Target, the iron transporter FeoA from Nostocales (possibly one domain of it): MFEPFSVSGCSLSLLQPGEQGIIAFYQTQDQKILDQIHSAGIKIGTCITLEQRLPVLQIKVAGESLSLSQKVAQTIYVRIVDN

Starting nanobody (VHH): QVQLVESGGGLVQAGGSLRLSCAASGLTSSIGRIAWFRRAPGKEREFVAAIYSSGEITYYADSVKGRFTISRDHAKNTVSLQMNSLRPEDTAVYYCAASLSSSYRDRTSRGAYDYWGQGTRVTVSA

This is the structural model for those sequences.
Amino acid sequence: MFEPFSVSGCSLSLLQPGEQGIIAFYQTQDQKILDQIHSAGIKIGTCITLEQRLPVLQIKVAGESLSLSQKVAQTIYVRIVDN
Amino acid sequence: QVQLVESGGGLVQAGGSLRLSCAASGLTSSIGRIAWFRRAPGKEREFVAAIYSSGEITYYADSVKGRFTISRDHAKNTVSLQMNSLRPEDTAVYYCAASLSSSYRDRTSRGAYDYWGQGTRVTVSA
Repeated sequence: MFEPFSVSGCSLSLLQPGEQGIIAFYQTQDQKILDQIHSAGIKIGTCITLEQRLPVLQIKVAGESLSLSQKVAQTIYVRIVDN
Repeated sequence: QVQLVESGGGLVQAGGSLRLSCAASGLTSSIGRIAWFRRAPGKEREFVAAIYSSGEITYYADSVKGRFTISRDHAKNTVSLQMNSLRPEDTAVYYCAASLSSSYRDRTSRGAYDYWGQGTRVTVSA
């Protein structure tokens, strides 16, 4: 069941190709995952664009394309930005 | 105190596949990122692909996207580069490189990598 309380943000993995989001929060306490996310330039407030969902989730951050595992993508929540 | 050894190079026909491996030894827990670079005859070393330490985030040069896959085997401390749909333009010496820094800046620059392997030769015949 999907929770309506997440109206201000959604999982990164639910964006459609071409949609933009601003990183809002992470749903994980695993410091290794958090360190990796931050090292890749994915931080709270960063604007990202989803480029593709399959065969691997790919986002654009600061002009560069990154591929994320489903495990990582599920931890990242964004506030959707109208284009 | 990180040593990197590449393997898996060889001669293959265009359209074929090849899998390179990079074995890391030494103080490998300090590695933040492992990448593959290549040097084609008469050219400078160029970035191919990178994988972050936990194996969950990867990055590819545009020229290899969709054809090459970088992956990590944590149990064996190895990073692999699966190269499919090979072209003569992929002919190069392939190098494995490791960075202690996890900084996203300069992730494609040779200067961002602290340790390098000796290289493995890949030749793709027409």

The target site comprised a helix carrying Q36, S39 and A40, a strand from S65 to L68, and the nearby S69, K71 and V72. The binder's CDR2 paired backbone to backbone with target S67 and S69 and leaned on the helix, while CDR3 reached target S39, A40, G41 and E64. Numbering is sequential along each chain rather than by an antibody scheme. All structures and binding outcomes were computed, not measured.

## Mutant 1

The predicted outcome of S to I at position 53, S to T at 54 and I to V at 57 was weaker binding. In the parent sequence, S54 hydrogen-bonded to target Q36, and I57 lay against target Q36, A40 and L68. The mutant could not be placed reliably, leaving the cause unresolved, and was dropped.

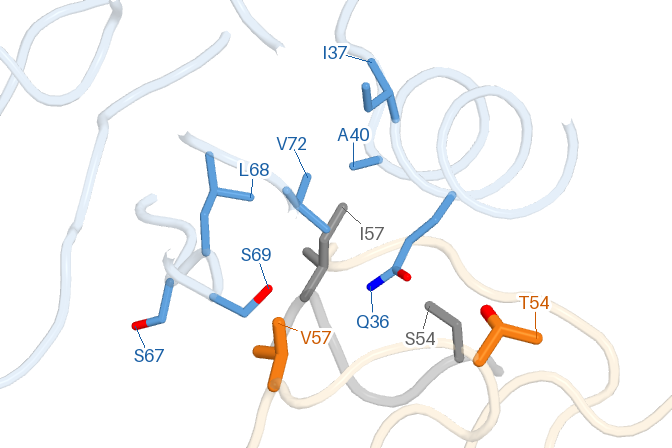
I to V at 57 and S to T at 54 (old side chains gray, new orange), with target residues including Q36, A40 and L68 in blue. Only one of the repeated predictions is pictured each time, with dashes for its possible hydrogen bonds; only those that persist from model to model count as bonds in the text.

## Mutant 2

Benchmarked against the parent sequence, S to R at position 53 ranked lower for predicted binding and was discarded. Serine had only grazed target Q36. Arginine may have been too bulky, but no dependable pose was available to check.

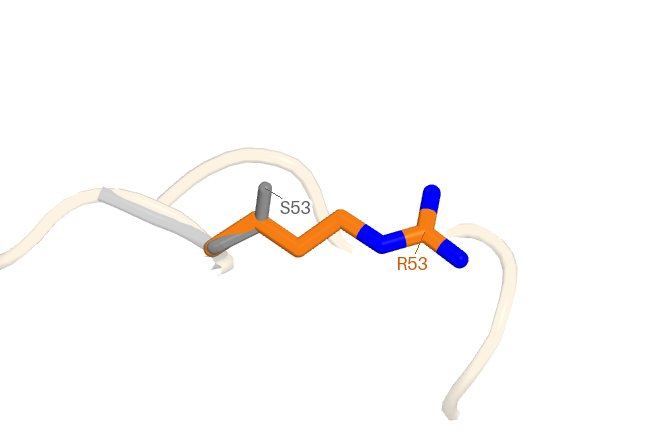
S to R at 53, with no target residue near enough to draw.

## Mutant 3

Introducing E to D at position 56, T to N at 108 and Y to F at 113 increased predicted affinity, and all were kept. Aspartate retained glutamate's hydrogen bonds to target S69, gave up target Q36 and formed a salt bridge with target K71. Binder N108 brushed target E64, while position 113 still had no lasting contact. The shorter acid may have positioned its charge well, though its contribution was not isolated.

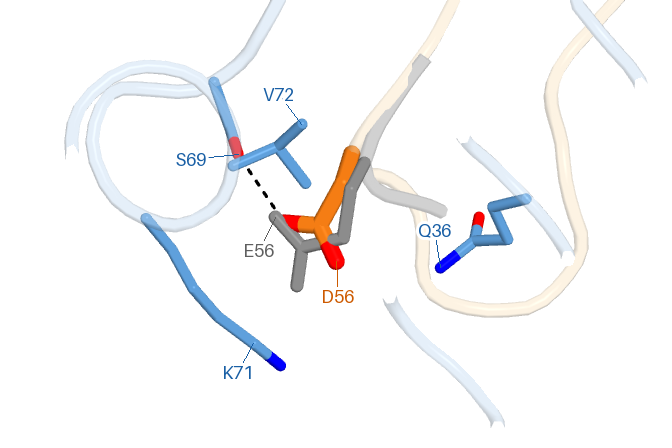
E to D at 56, with target Q36, S69, K71 and V72.

## Mutant 4

Tried Y to L at position 104 with A to K at 112; modelled binding rose sharply, and both were carried forward. Tyrosine had contacted target S39, A40, G41 and K43, whereas leucine rested only on S39. Position 112 had no stable contact before or after.

The binder shifted. Its R107 released target A40, E64 and L66, while its R33, Y52 and Y60 gained hydrogen bonds to the target backbone at S39, A40 and S65, respectively. Removing the large ring perhaps allowed a better overall fit, but the lysine could also have contributed.

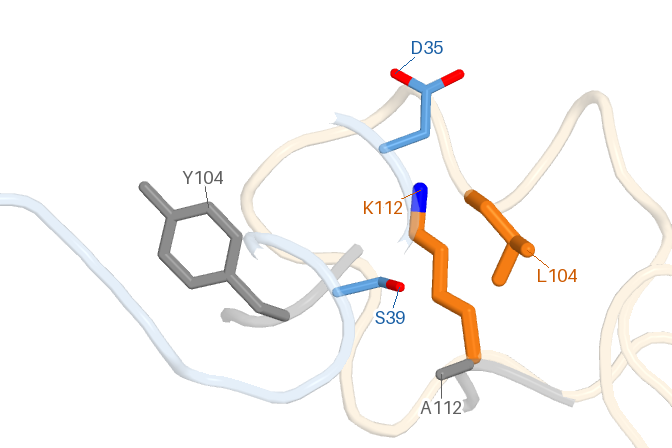
Y to L at 104 and A to K at 112, with target D35 and S39 and the old binder laid onto the new pose.

## Mutant 5

In this binder, L to Y at position 104 greatly reduced predicted binding, so leucine stayed. Leucine had touched target S39, while the tyrosine mutant had no trustworthy pose. Because binder K112 remained, this reversal showed that leucine itself mattered.

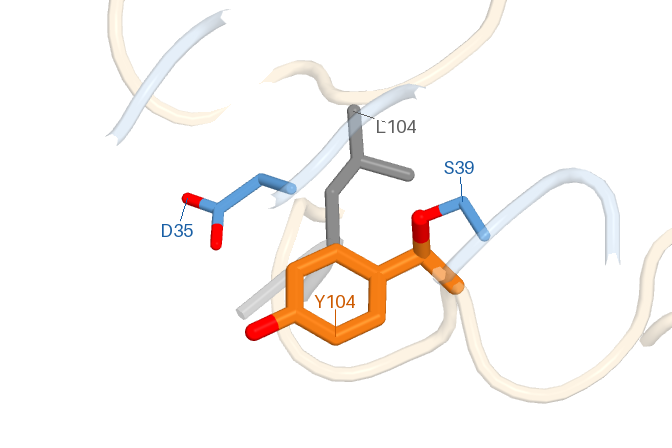
L to Y at 104, with target D35 and S39.

## Mutant 6

The change examined here was R to K at position 110: computed binding improved, and lysine joined the parent sequence. It preserved arginine's salt bridge with target E64 and packing against target A40, but no longer reached target G41. These contacts did not explain the gain.

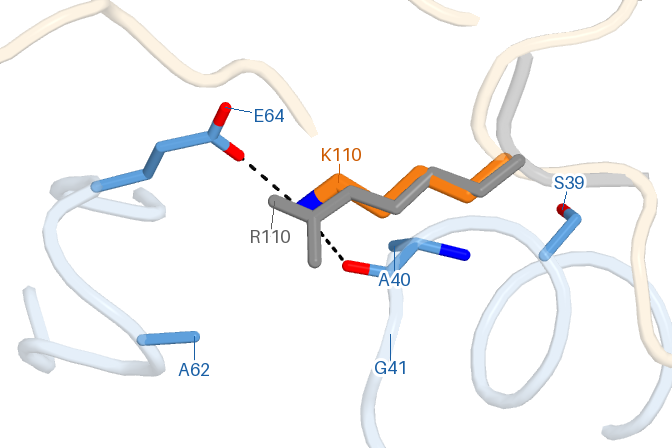
R to K at 110, with target A40, G41 and E64.

## Mutant 7

The predicted outcome of S to F at position 29, S to D at 99 and K to R at 110 was a large loss of binding. Neither serine had consistently touched the target, and lysine had engaged target A40 and E64. Restoring arginine probably contributed, but the mutant's placement was too uncertain to say more. It was dropped.

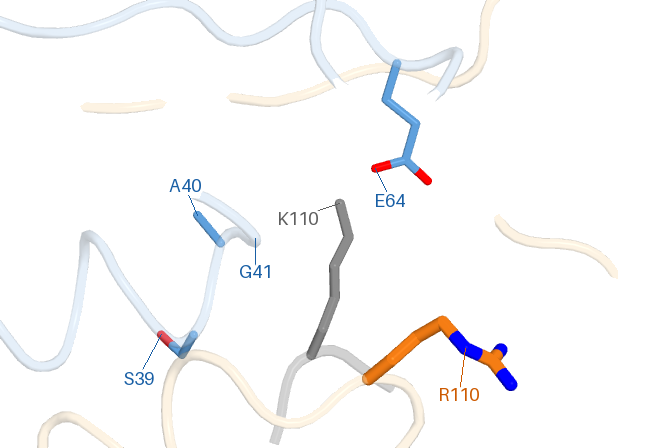
K to R at 110, with target A40, G41 and E64 and the mutant laid onto the earlier pose.

## Mutant 8

Against the parent sequence, Y to V at position 59 ranked far lower for predicted binding and was rejected. Tyrosine had spanned target E64 and L66, whereas valine reached only L66. Binder F47 also lost target E64, and binder R33 and Y52 lost hydrogen bonds to target S39. The ring's reach seemed important, since new bonds from binder D56 to target Q36 did not compensate.

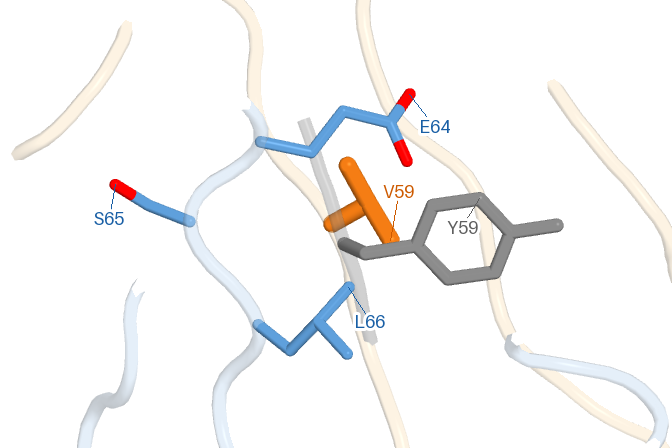
Y to V at 59, with target E64, S65 and L66.

## Mutant 9

Introducing T to Y at position 58 increased predicted affinity, and tyrosine was adopted. Backbone pairing with target S67 persisted, and the new residue also lay against that serine, plausibly reinforcing the pairing with its broad ring. Binder S53 gained a hydrogen bond to target Q36, and binder I57 exchanged target A40 for I37, although binder R33 and F47 lost contacts.

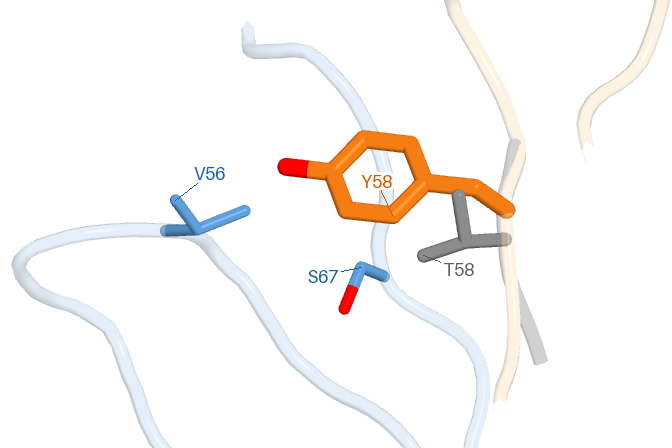
T to Y at 58, with target V56 and S67.

## Mutant 10

Tried Y to F at position 52; modelled binding fell steeply, and tyrosine stayed. Phenylalanine still covered target Q36, S39 and A40 but, lacking the hydroxyl, lost the hydrogen bonds to the S39 side chain and the S39 and A40 backbone. The binder also moved. Aromatic packing alone apparently could not anchor it as well on this helix.

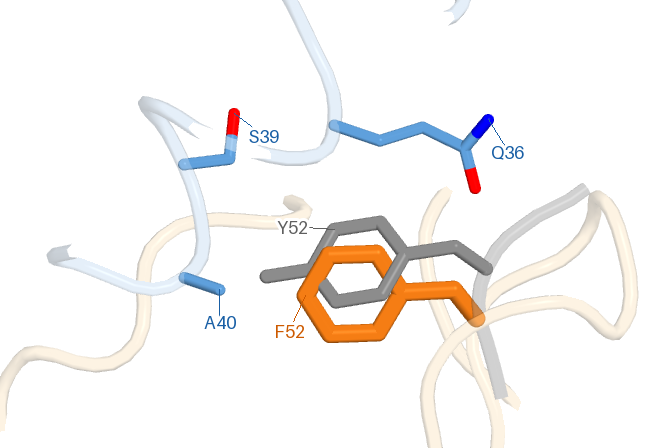
Y to F at 52, with target Q36, S39 and A40.

## Mutant 11

In this binder, S to P at position 54, I to V at 57 and Y to F at 58 reduced predicted binding and were not kept. Proline lost serine's hydrogen bond to target Q36, and the shorter valine lost target I37 and V72. Phenylalanine held target S67 and added V56. Thinner hydrophobic packing and lost hydrogen bonds from binder Y52 may have outweighed new bonds to target Q36, though no change was isolated.

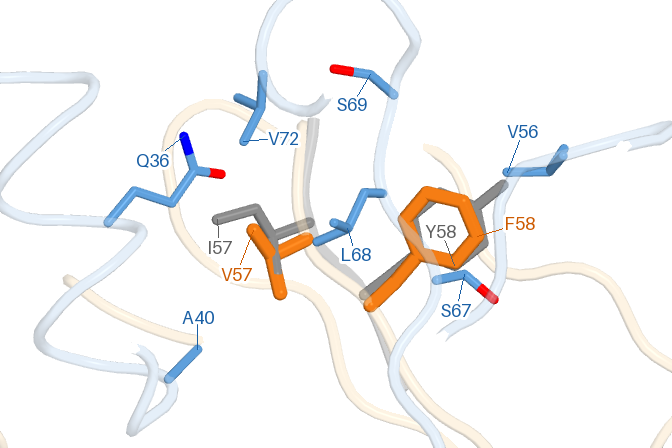
I to V at 57 and Y to F at 58, with target Q36, V56, S67 and L68.

## Mutant 12

This entry concerned D to E at position 56, Y to T at 58 and L to Y at 104: computed binding worsened greatly. The replaced residues had engaged target S69 and K71, S67, and S39, respectively. No reliable pose emerged, but the result agreed with the earlier cost of tyrosine at 104. The parent sequence stood.

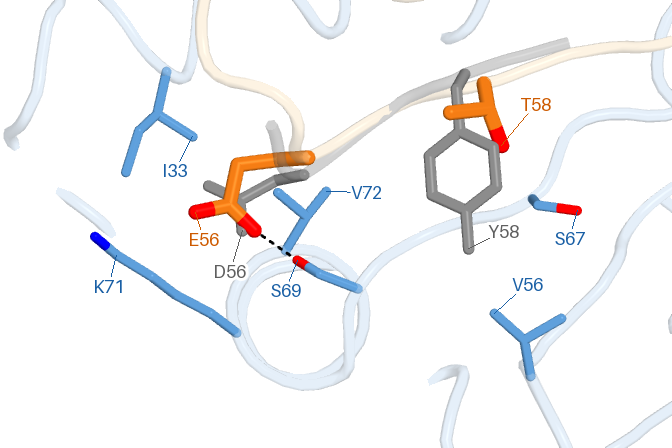
D to E at 56 and Y to T at 58, with target S67, S69 and K71.

## Mutant 13

The predicted outcome of S to N at position 54 was much weaker binding, so serine stayed. Asparagine hydrogen-bonded to the backbone of target K32 instead of to target Q36. The binder shifted, losing hydrogen bonds from its Y52 and S53 to the helix. The longer side chain may have pulled CDR2 out of place.

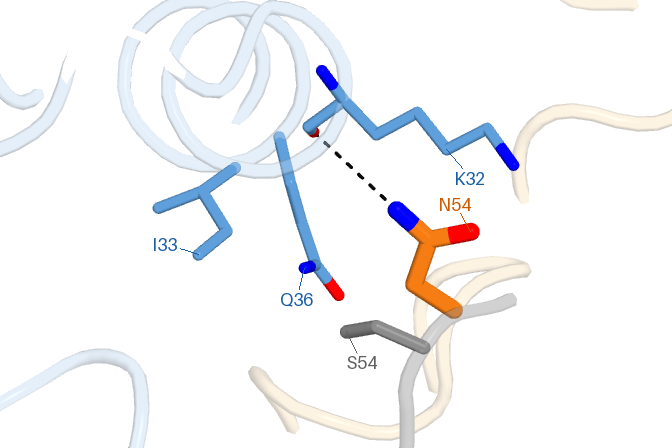
S to N at 54, with target K32, I33 and Q36.

## Mutant 14

Compared with the parent sequence, Y to I at position 52, Y to S at 59 and N to V at 108 together ranked far lower for predicted binding and were discarded. Isoleucine merely skimmed the helix to which tyrosine had hydrogen-bonded. Serine traded packing on target L66 for hydrogen bonds to target E64 and S65, and valine newly reached target A40 and L66. Losing the tyrosines likely outweighed these additions.

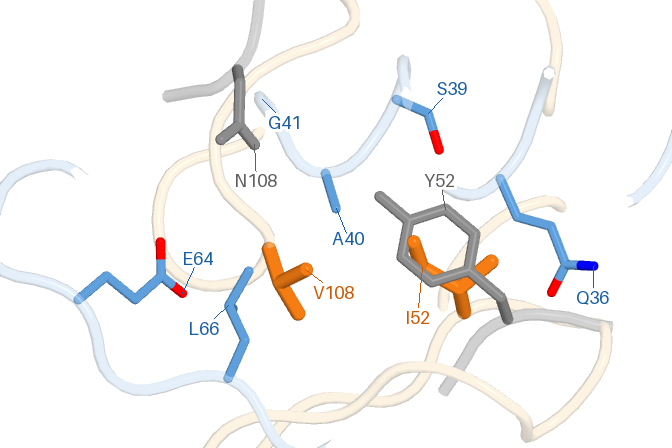
Y to I at 52 and N to V at 108, with target Q36, S39, A40 and L66.

## Mutant 15

Introducing S to Q at position 53 and L to N at 104 greatly decreased predicted affinity, and neither was kept. Glutamine lost serine's hydrogen bond to target Q36, and asparagine met target G41 instead of S39. In the altered pose, binder R107 regained target A40 and E64 while binder Y52 lost hydrogen bonds to the helix, apparently a poor exchange.

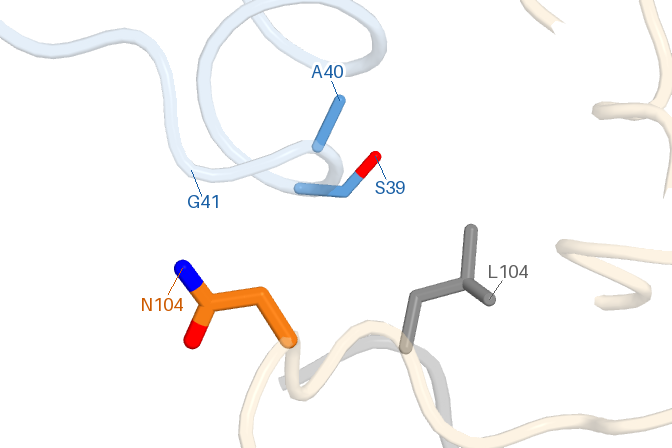
L to N at 104, with target S39, A40 and G41 and the old binder laid onto the new pose.

## Mutant 16

Tried R to T at position 105; modelled binding held about steady, and the parent sequence was retained. Arginine's salt bridge with target D35 gave way to a glancing contact with target S39, suggesting that this charge pair added little.

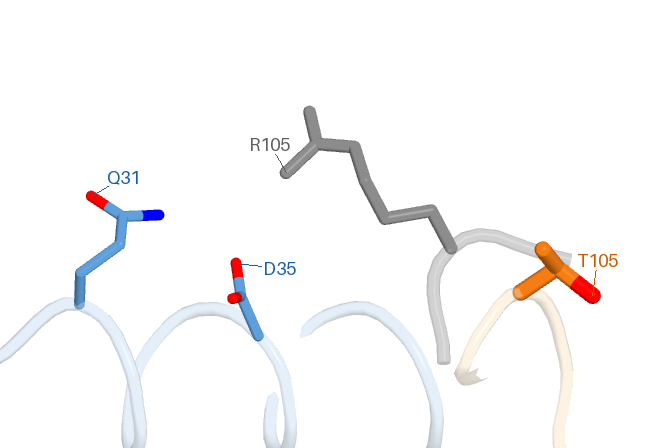
R to T at 105, with target Q31 and D35.

## Mutant 17

In this binder, D to E at position 56, L to R at 104 and N to T at 108 strongly reduced predicted binding and were dropped. Glutamate kept the bonds to target S69 and K71, and position 108 remained without stable contact. Arginine lacked leucine's contact with target S39, and binder Y52 again lost hydrogen bonds, making position 104 the likeliest, though unproven, cause.

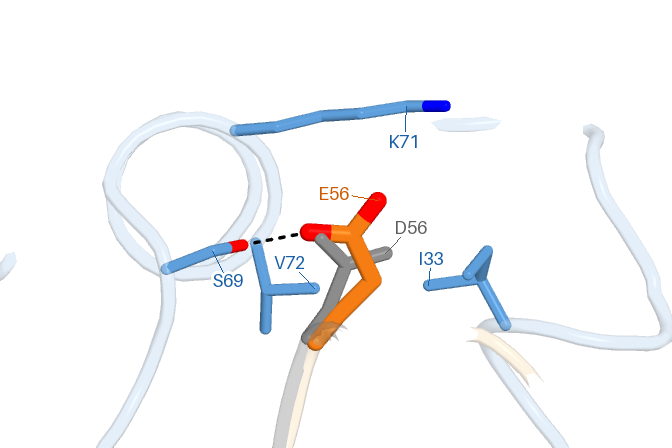
D to E at 56, with target S69, K71 and V72.

## What the predictions favored

Mutant 9 was the best design, with a confidently modelled interface and far better predicted binding than the start. It carried the new residues D56, Y58, L104, N108, K110, K112 and F113.

Final sequence: QVQLVESGGGLVQAGGSLRLSCAASGLTSSIGRIAWFRRAPGKEREFVAAIYSSGDIYYYADSVKGRFTISRDHAKNTVSLQMNSLRPEDTAVYYCAASLSSSLRDRNSKGKFDYWGQGTRVTVSA

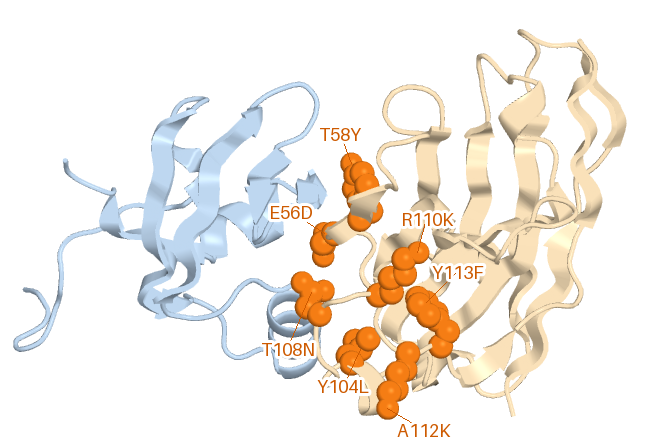
The final complex, with the target pale blue, the binder pale orange and side chains differing from the start as orange spheres.

The predictions favored an interface carried by CDR2. Against the target helix, that meant binder Y52 with its hydroxyl, and small serines at 53 and 54 bonding to target Q36. Hydrophobic binder I57 sat among target I37, L68 and V72, and an acid at 56 engaged target S69 and K71. Along the strand, tyrosines at 58 and 59 covered target S67 and L66. In CDR3, leucine was preferred at 104 and lysine over arginine at 110, while the salt bridge from 105 seemed dispensable.

The predictions argued against larger side chains at binder positions 53 and 54, smaller ones at 59, and tyrosine or, less certainly, polar residues at 104. They also disfavored gaining contacts elsewhere at the expense of the hydrogen bonds between binder Y52 and the target helix.